# Changing an antibody Fv against a Geminicoccus response regulator

The target is a response regulator from Geminicoccus: MAIERRSAPLRGRRILVAEDDFFAADDIVQALERAGAEVVGPASDLRQANQIARSGAIDGAILDVNLMGQLSFPVADTLAEHGVPFLFATGYDPAVLPYTYRDVPCFTKPVPAHAIVAAMAAARPLQAAH

The starting Fv, numbered sequentially along each chain: VH: EVQLVESGGGLVKPGGSLKLSCTASGFTFSSHYMSWVRQTPEKRLEWVAFIYPDGSSTYYPDTVKGRFTISRDNAENTLYLQMSSLKSEDTAIYYCARHSPIFMDYWGLGTTLTVSS VL: DIQMTQSPSSLSASLGGRVTITCKASQDVLGNVAWYQHKPGKGPRLLIHYASTLQPGIPSRFSGSGSGRDYSFSISNLEPEDVATYYCLQPLPPDSFGAGTKLELK

Computed backbone of the complex, before any changes:
Amino acid sequence: MAIERRSAPLRGRRILVAEDDFFAADDIVQALERAGAEVVGPASDLRQANQIARSGAIDGAILDVNLMGQLSFPVADTLAEHGVPFLFATGYDPAVLPYTYRDVPCFTKPVPAHAIVAAMAAARPLQAAH
Amino acid sequence: EVQLVESGGGLVKPGGSLKLSCTASGFTFSSHYMSWVRQTPEKRLEWVAFIYPDGSSTYYPDTVKGRFTISRDNAENTLYLQMSSLKSEDTAIYYCARHSPIFMDYWGLGTTLTVSS
Amino acid sequence: DIQMTQSPSSLSASLGGRVTITCKASQDVLGNVAWYQHKPGKGPRLLIHYASTLQPGIPSRFSGSGSGRDYSFSISNLEPEDVATYYCLQPLPPDSFGAGTKLELK
């Protein structure tokens, strides 16, 4: 096979995307799929995102800070408990992050495709994982 | 099961210093964010310090910033609060609290600091 | 900084009754409110987080609700062990507590 891709930094990764804006979600999904990831979702509300996070079926997540008027921190809590690395994307410039999540990468949307892929590939579980 | 035991409280004159300790057991101390919270004589609760599991980051409200230092020794399962330049308004019961991970789910019994001339 | 205005400052109620305590945030906290019970000589006890989610082991007679800036906490079927001071907390930096509500039985 002479034309295989030379790198797929997220190959084998199952990545939750929790984002309520269709075009922002689509841009993120395309970037992750080009990097070899299987995208789970996208989830457009807190309940759906929580169900996926509790399922044990994901290896990473990208969370909008504000998902349909609710802060996504309950989903972040679930991911931290399961040792799943994650990052935030937000349409808001100042992040309303508890001190617990201050070291989690947070990107202002629109997020450059290469930057979100690199951050997801380097992401590590939070120190507070049980 | 989970236990947090504060110690080191006492009577101190204004401008003095004191170091509080909190010994943890019944959980993996090195995996948890920790805080100090105080209860004033008026029964108000005030957050005063926050520390990361590995000690790499700390946070304080403006009322104590520069005077209080939170630290931890994970090998000894112990949290500390070094207090200096103490004022009468620092008089309180001081609690050590464990985060899980945003909200404080276990607190100690407290240790009392009195700052009085 | 976000202020949490808690009311009332004290309550007196009968066994088996129902009480409601409120907290109003100075700005939208998007459901990030916890409720604590505090008895003298003990540490505060987390009852409810994220406005309405009961902690494991907390009786269902405790409940919470609210959104935006307005949050409520209720105890139904009051029991003698519910005599305590109750506090709301918001965790958006810097963390802040309501002034507390002392509950007494008639």

Every structure and binding outcome described here comes from prediction rather than experiment.

1. The first variant has tryptophan in place of heavy-chain Tyr59 and aspartate in place of light-chain Asn32. Predicted affinity is lower than for the starting design, which remains the baseline, the best design so far. Tyr59 lies against target Tyr99, while Asn32 grazes target Leu71 and Phe73. The variant has no reliable modelled pose, so its contacts are unknown. The larger ring may fit poorly, or a charge may be unwelcome beside hydrophobic residues.

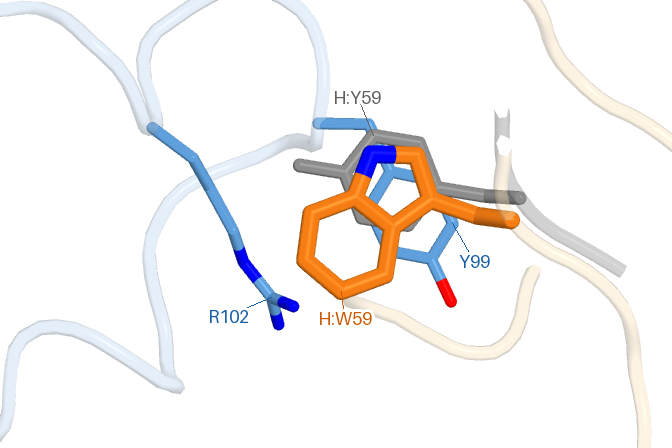
Tryptophan in place of heavy-chain Tyr59 near target Tyr99 and Arg102, with the old side chain gray, the new one orange and target residues blue. Each close-up shows one of several predicted models, with close polar atoms joined by dashes; a bond that most other predictions lack is treated as absent in the text.

2. With leucine in place of heavy-chain Phe50 and serine in place of heavy-chain Pro101, computed binding goes down sharply. In the baseline, Phe50 rests on target Tyr99, and Pro101, in CDR-H3, meets target Asp77 and hydrogen-bonds through its backbone to target Thr100. The variant cannot be placed with confidence. Losing an aromatic face could be responsible, as could putting a small polar residue in a packing position.

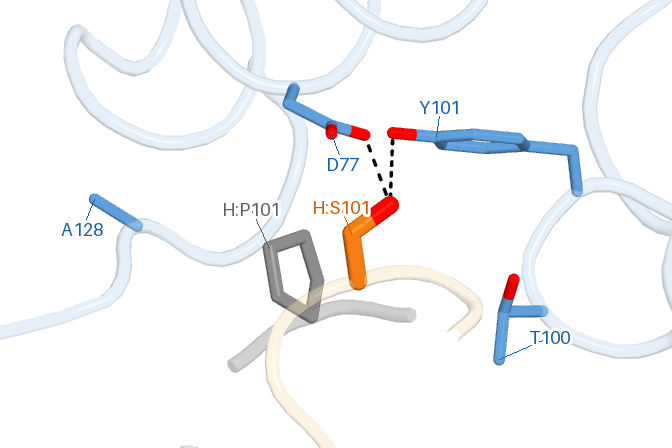
Serine in place of heavy-chain Pro101, with target Asp77, Thr100, Tyr101 and Ala128.

3. Glycine in place of heavy-chain Ser31, together with valine in place of light-chain Pro91, is computed to be favorable. Ser31 only brushes target Gln127, Ala128 and Ala129, whereas Gly31 forms a backbone-to-backbone hydrogen bond with Ala129. Val91, like the proline, makes marginal contact with target Pro98. The new bond may help, but the two changes are not tested separately. Both enter the baseline.

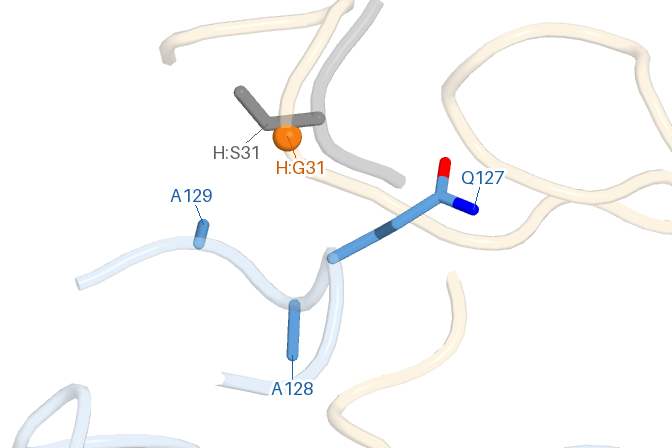
Glycine in place of heavy-chain Ser31, with target Gln127, Ala128 and Ala129.

4. Next come lysine in place of heavy-chain Tyr59 and leucine in place of light-chain Pro94. Predicted affinity is much lower. Both original residues face target Tyr99, the tyrosine closely and the proline at a glance. No dependable pose emerges, but a flexible, charged lysine is plausibly a poor substitute for a ring, and removing proline may loosen CDR-L3.

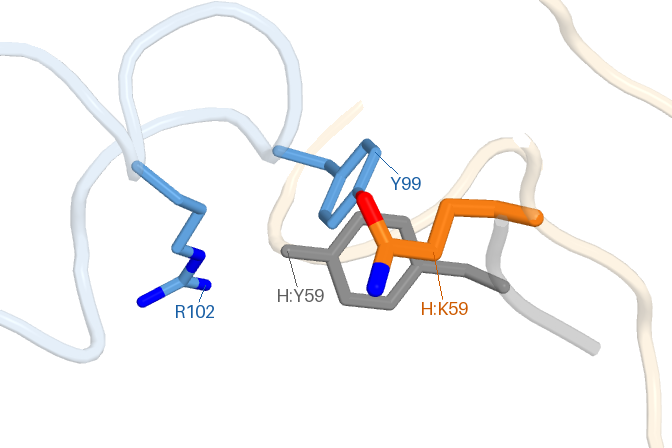
Lysine in place of heavy-chain Tyr59, with target Tyr99 and Arg102.

5. This variant puts threonine in place of heavy-chain Gly31 and isoleucine in place of heavy-chain Pro101, and computed binding goes up. Thr31 gives up the bond to target Ala129 and only skims target residues 127 to 130. Ile101 loses the backbone bond to target Thr100, but keeps contact with target Asp77 and adds target Tyr101. Added hydrophobic packing may outweigh the lost bonds, and proline is evidently not required here. Both changes are carried forward.

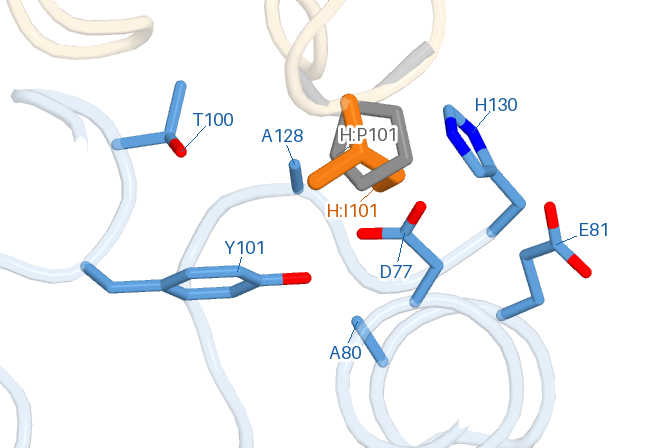
Isoleucine in place of heavy-chain Pro101, with target Asp77, Ala80, Glu81, Thr100 and Tyr101 among the residues drawn.

6. Arginine in place of heavy-chain Tyr52, with methionine in place of heavy-chain Tyr59, is computed to be strongly unfavorable. Arg52 forms a salt bridge with target Asp103 but lacks the tyrosine's hydrogen bond to the backbone of target Tyr99. Met59 still touches Tyr99. Elsewhere, heavy-chain Ile102 loses target Phe73 and light-chain Pro93 loses target Leu97, while heavy-chain Tyr33 gains a bond to Asp103 and light-chain Leu92 reaches target Pro98. The new contacts apparently cannot make up for the two rings, and the pair is dropped.

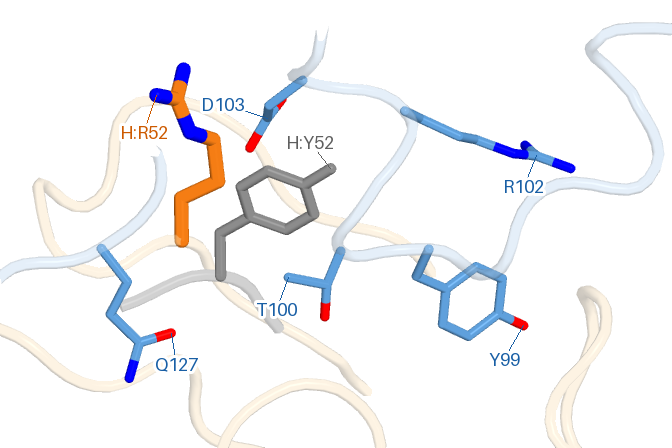
Arginine in place of heavy-chain Tyr52, with target Tyr99, Thr100, Arg102 and Asp103.

7. With tyrosine in place of heavy-chain Phe50 and glutamine in place of light-chain Leu30, predicted affinity is far lower. In the baseline, Phe50 sits against target Tyr99 and Thr100, and Leu30 against target Leu71. Each change brings a polar group to a nonpolar side chain's position, which may be costly, though the pose is too uncertain to show how.

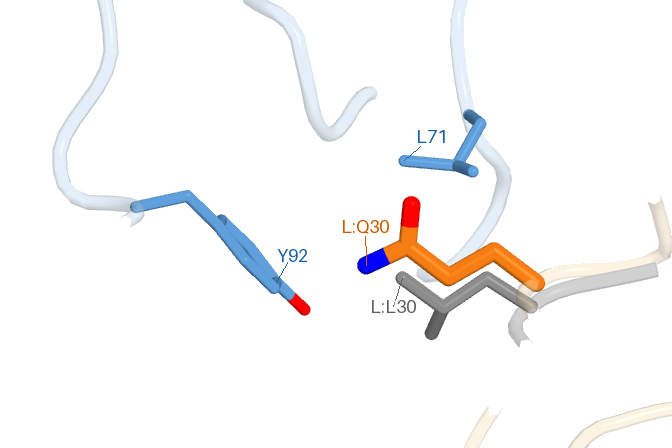
Glutamine in place of light-chain Leu30, overlaid on the baseline pose, with target Leu71 and Tyr92.

8. Tyrosine in place of heavy-chain Phe50 returns, now with histidine in place of heavy-chain Ser56. Computed binding goes down. Tyr50 keeps the contact with target Tyr99 and trades packing on target Thr100 for hydrogen bonding to that residue, including its backbone. Neither serine nor histidine at 56 engages the target steadily. Suspicion therefore falls on the hydroxyl, whose bonding may not repay the cost of shedding water, although an indirect effect of His56 remains possible.

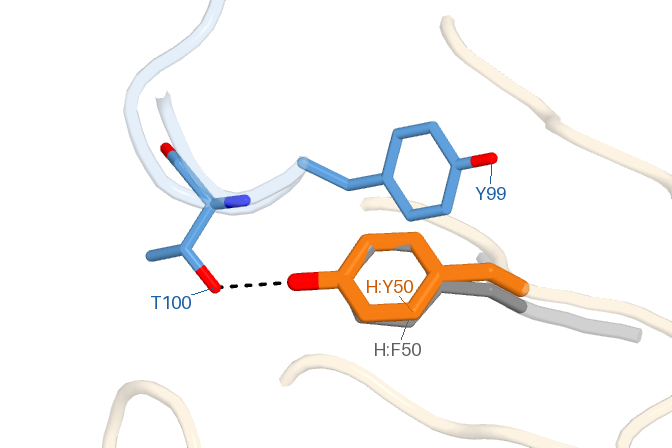
Tyrosine in place of heavy-chain Phe50, with target Tyr99 and Thr100.

9. Phenylalanine in place of light-chain Leu30 is the only change, and predicted affinity is higher. Both side chains lie against target Leu71, so the partner is the same. The broader ring probably covers this hydrophobic loop residue more fully. Here the credit belongs to a single position, and Phe30 joins the baseline.

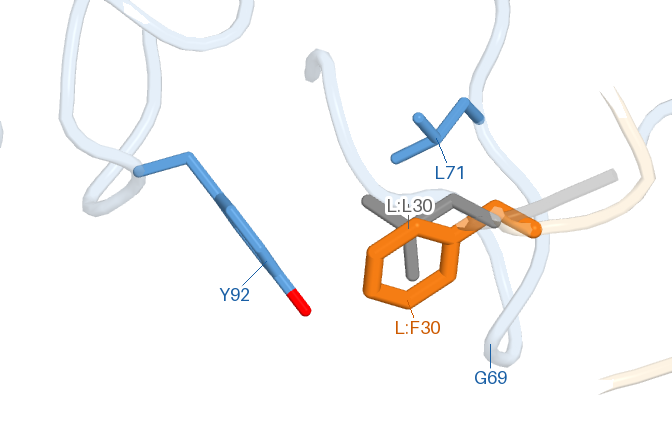
Phenylalanine in place of light-chain Leu30, with target Gly69, Leu71 and Tyr92.

10. Isoleucine in place of light-chain Asn32 and histidine in place of light-chain Tyr50 are together computed to be very unfavorable. Tyr50 spans Phe73, Pro74 and Asp77 on a target helix and hydrogen-bonds to Asp77. His50 keeps all of this except Phe73, which Ile32 now contacts more closely than the asparagine did. Heavy-chain Tyr52 also stops packing against target Tyr99. Handing Phe73 from a ring to an aliphatic neighbor may be a poor exchange, but the contacts only partly explain so large a loss.

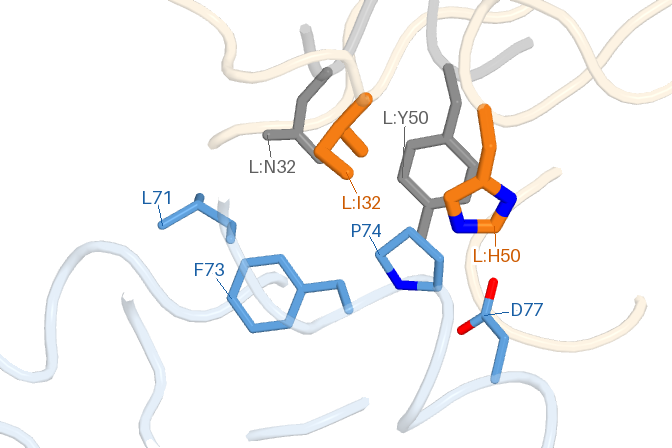
Histidine in place of light-chain Tyr50 and isoleucine in place of light-chain Asn32, with target Leu71, Phe73, Pro74 and Asp77.

11. When the heavy chain takes serine in place of Phe50 and isoleucine in place of Tyr52, computed binding goes down steeply. Both baseline rings press against target Tyr99, and Tyr52 also bonds to its backbone and touches target Asp103. The model settles on no trustworthy pose. Smaller side chains probably leave Tyr99 poorly enclosed, and isoleucine has no hydroxyl for the bond.

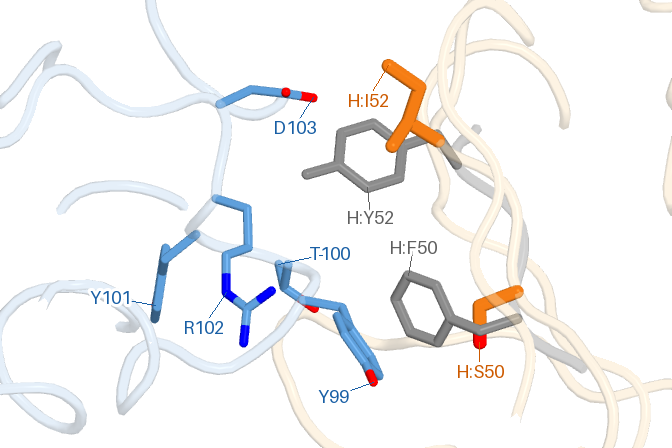
Serine in place of heavy-chain Phe50 and isoleucine in place of heavy-chain Tyr52, with target Tyr99 through Asp103.

12. Alanine in place of light-chain Pro93 leaves predicted affinity essentially unchanged. Alanine retains target Pro98 and Tyr99 but no longer reaches target Leu97. Heavy-chain Tyr52 exchanges packing on Tyr99 for a bond to the backbone of target Thr100, heavy-chain Ser57 bonds to target Asp103, and light-chain Leu92 meets Pro98. These gains and losses seem to balance. The baseline keeps its proline.

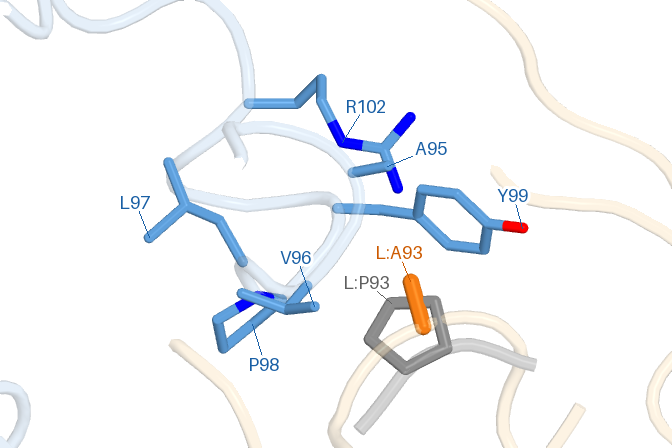
Alanine in place of light-chain Pro93, with target Leu97, Pro98 and Tyr99 among the residues drawn.

13. The next variant carries leucine in place of heavy-chain Ile102 and lysine in place of light-chain Tyr50. Its predicted affinity is much lower. Ile102 fits among target Phe73, Asp77, Pro98 and Tyr101, and Tyr50 shares the contacts with Phe73 and Asp77. Lysine could in principle pair with Asp77, but no convincing pose supports that. The loss of the ring, the different branching of leucine, or both may spoil the fit.

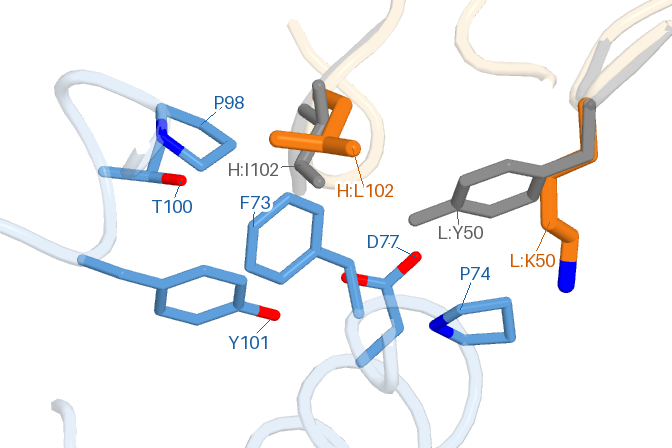
Lysine in place of light-chain Tyr50 and leucine in place of heavy-chain Ile102, overlaid on the baseline pose, with target Phe73, Pro74, Asp77, Pro98 and Tyr101.

14. With arginine in place of heavy-chain Ser57 and phenylalanine in place of heavy-chain Ile101, computed binding goes up. Arg57 lies against target Asp103, which serine hardly reached. Phe101 keeps the isoleucine's current contacts with target Asp77 and Glu81, gives up target Tyr101, adds target Ala80 and His130, and restores the backbone bond to target Thr100. Heavy-chain Thr31 and Tyr33 also gain backbone bonds to His130, and Tyr33 packs against it. The large ring may help seat the target's tail, while arginine suits an acidic neighbor. Both changes are kept, their separate shares unknown.

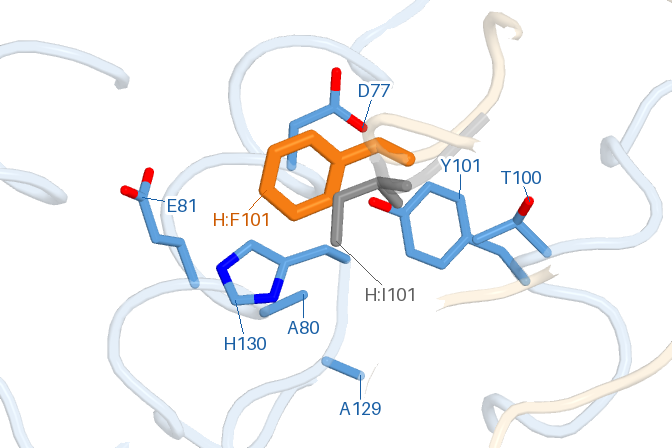
Phenylalanine in place of heavy-chain Ile101, with target Asp77, Ala80, Glu81, Thr100 and His130 among the residues drawn.

15. Tryptophan in place of heavy-chain Tyr33, paired with arginine in place of light-chain Asp95, is computed to be highly unfavorable. Tyr33 contacts target Thr100 and His130 and hydrogen-bonds to the backbone of each, while Asp95 only grazes target Tyr99. The variant's placement is unreliable. Tryptophan may not reproduce the tyrosine's fit, though the charge reversal in CDR-L3 could also be at fault.

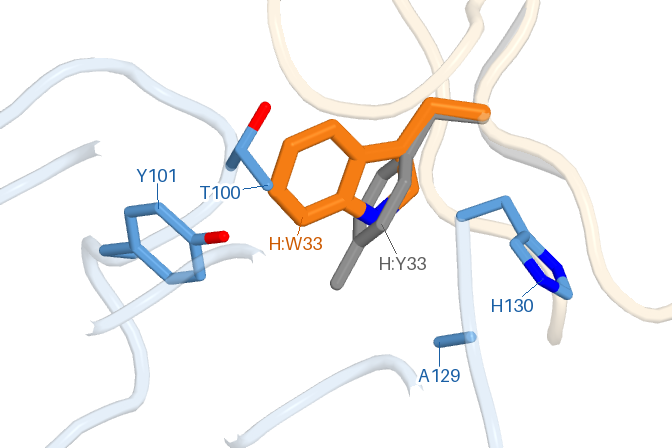
Tryptophan in place of heavy-chain Tyr33, overlaid on the baseline pose, with target Thr100, Tyr101, Ala129 and His130.

16. With methionine in place of heavy-chain Tyr33 and tyrosine in place of light-chain Phe30, predicted affinity is lower. Met33 still touches target Thr100 but loses the bond to it and its hold on target His130. Tyr30 keeps target Leu71 but not target Tyr92, which Phe30 reaches in the current baseline. Heavy-chain Phe50 also loses Thr100. A salt bridge from heavy-chain Arg57 to target Asp103 and a contact from heavy-chain Phe101 to target Ala129 apparently do not compensate, and neither change is kept.

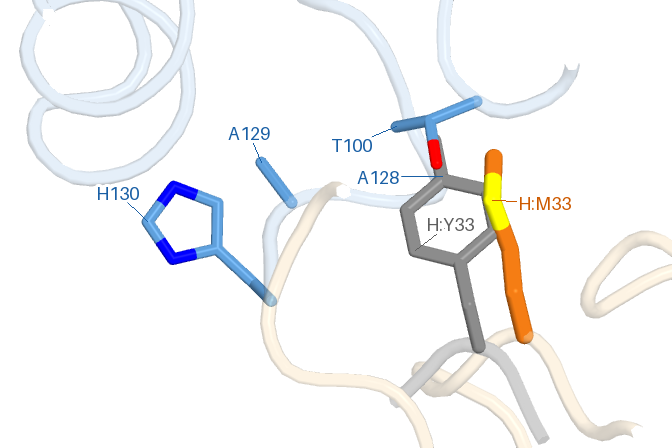
Methionine in place of heavy-chain Tyr33, with target Thr100, Ala128, Ala129 and His130.

The best design overall is variant 14, which carries heavy-chain Thr31, Arg57 and Phe101 and light-chain Phe30 and Val91. Its interface is modelled with confidence, and its predicted affinity is far higher than that of the starting design.

Its sequence is: VH: EVQLVESGGGLVKPGGSLKLSCTASGFTFSTHYMSWVRQTPEKRLEWVAFIYPDGSRTYYPDTVKGRFTISRDNAENTLYLQMSSLKSEDTAIYYCARHSFIFMDYWGLGTTLTVSS VL: DIQMTQSPSSLSASLGGRVTITCKASQDVFGNVAWYQHKPGKGPRLLIHYASTLQPGIPSRFSGSGSGRDYSFSISNLEPEDVATYYCLQVLPPDSFGAGTKLELK

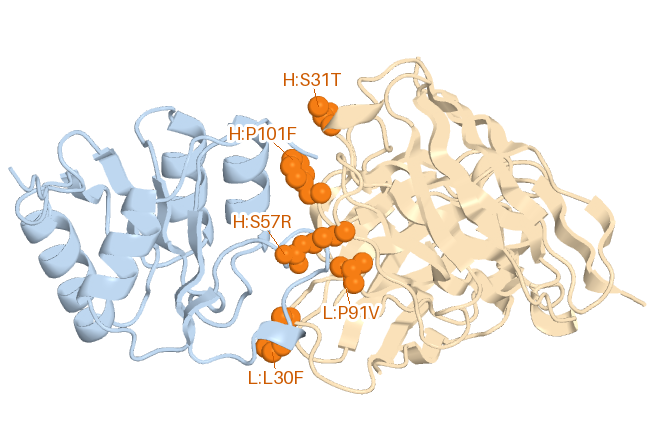
The whole final complex, with the target pale blue, the binder pale orange and the side chains that differ from the start as orange spheres.

The predictions favor a binder that surrounds the target's loop from Leu97 to Asp103 with aromatic side chains. Heavy-chain Trp47, Phe50, Tyr52 and Tyr59 enclose target Tyr99, and heavy-chain Tyr33 and Tyr52 hydrogen-bond to the loop's backbone. Light-chain Pro93 borders the same loop, though alanine serves about as well. Heavy-chain Arg57 is compatible with target Asp103.

Along the target's helix from Phe73 to Glu81, the predictions favor tyrosine at light-chain 50, isoleucine at heavy-chain 102 and a large hydrophobic residue at heavy-chain 101. Phenylalanine there also reaches target His130, alongside heavy-chain residues 31 to 33. At target Leu71, they favor a nonpolar ring at light-chain 30, the only gain traced to a single change.

The changes to avoid, on these predictions, are replacing the interface tyrosines, shrinking heavy-chain Phe50, and adding polar groups at heavy-chain 50 or light-chain 30. These warnings all rest on paired changes, so the blame at any one position is uncertain. A new salt bridge or hydrogen bond does not by itself raise computed binding when aromatic packing is given up for it.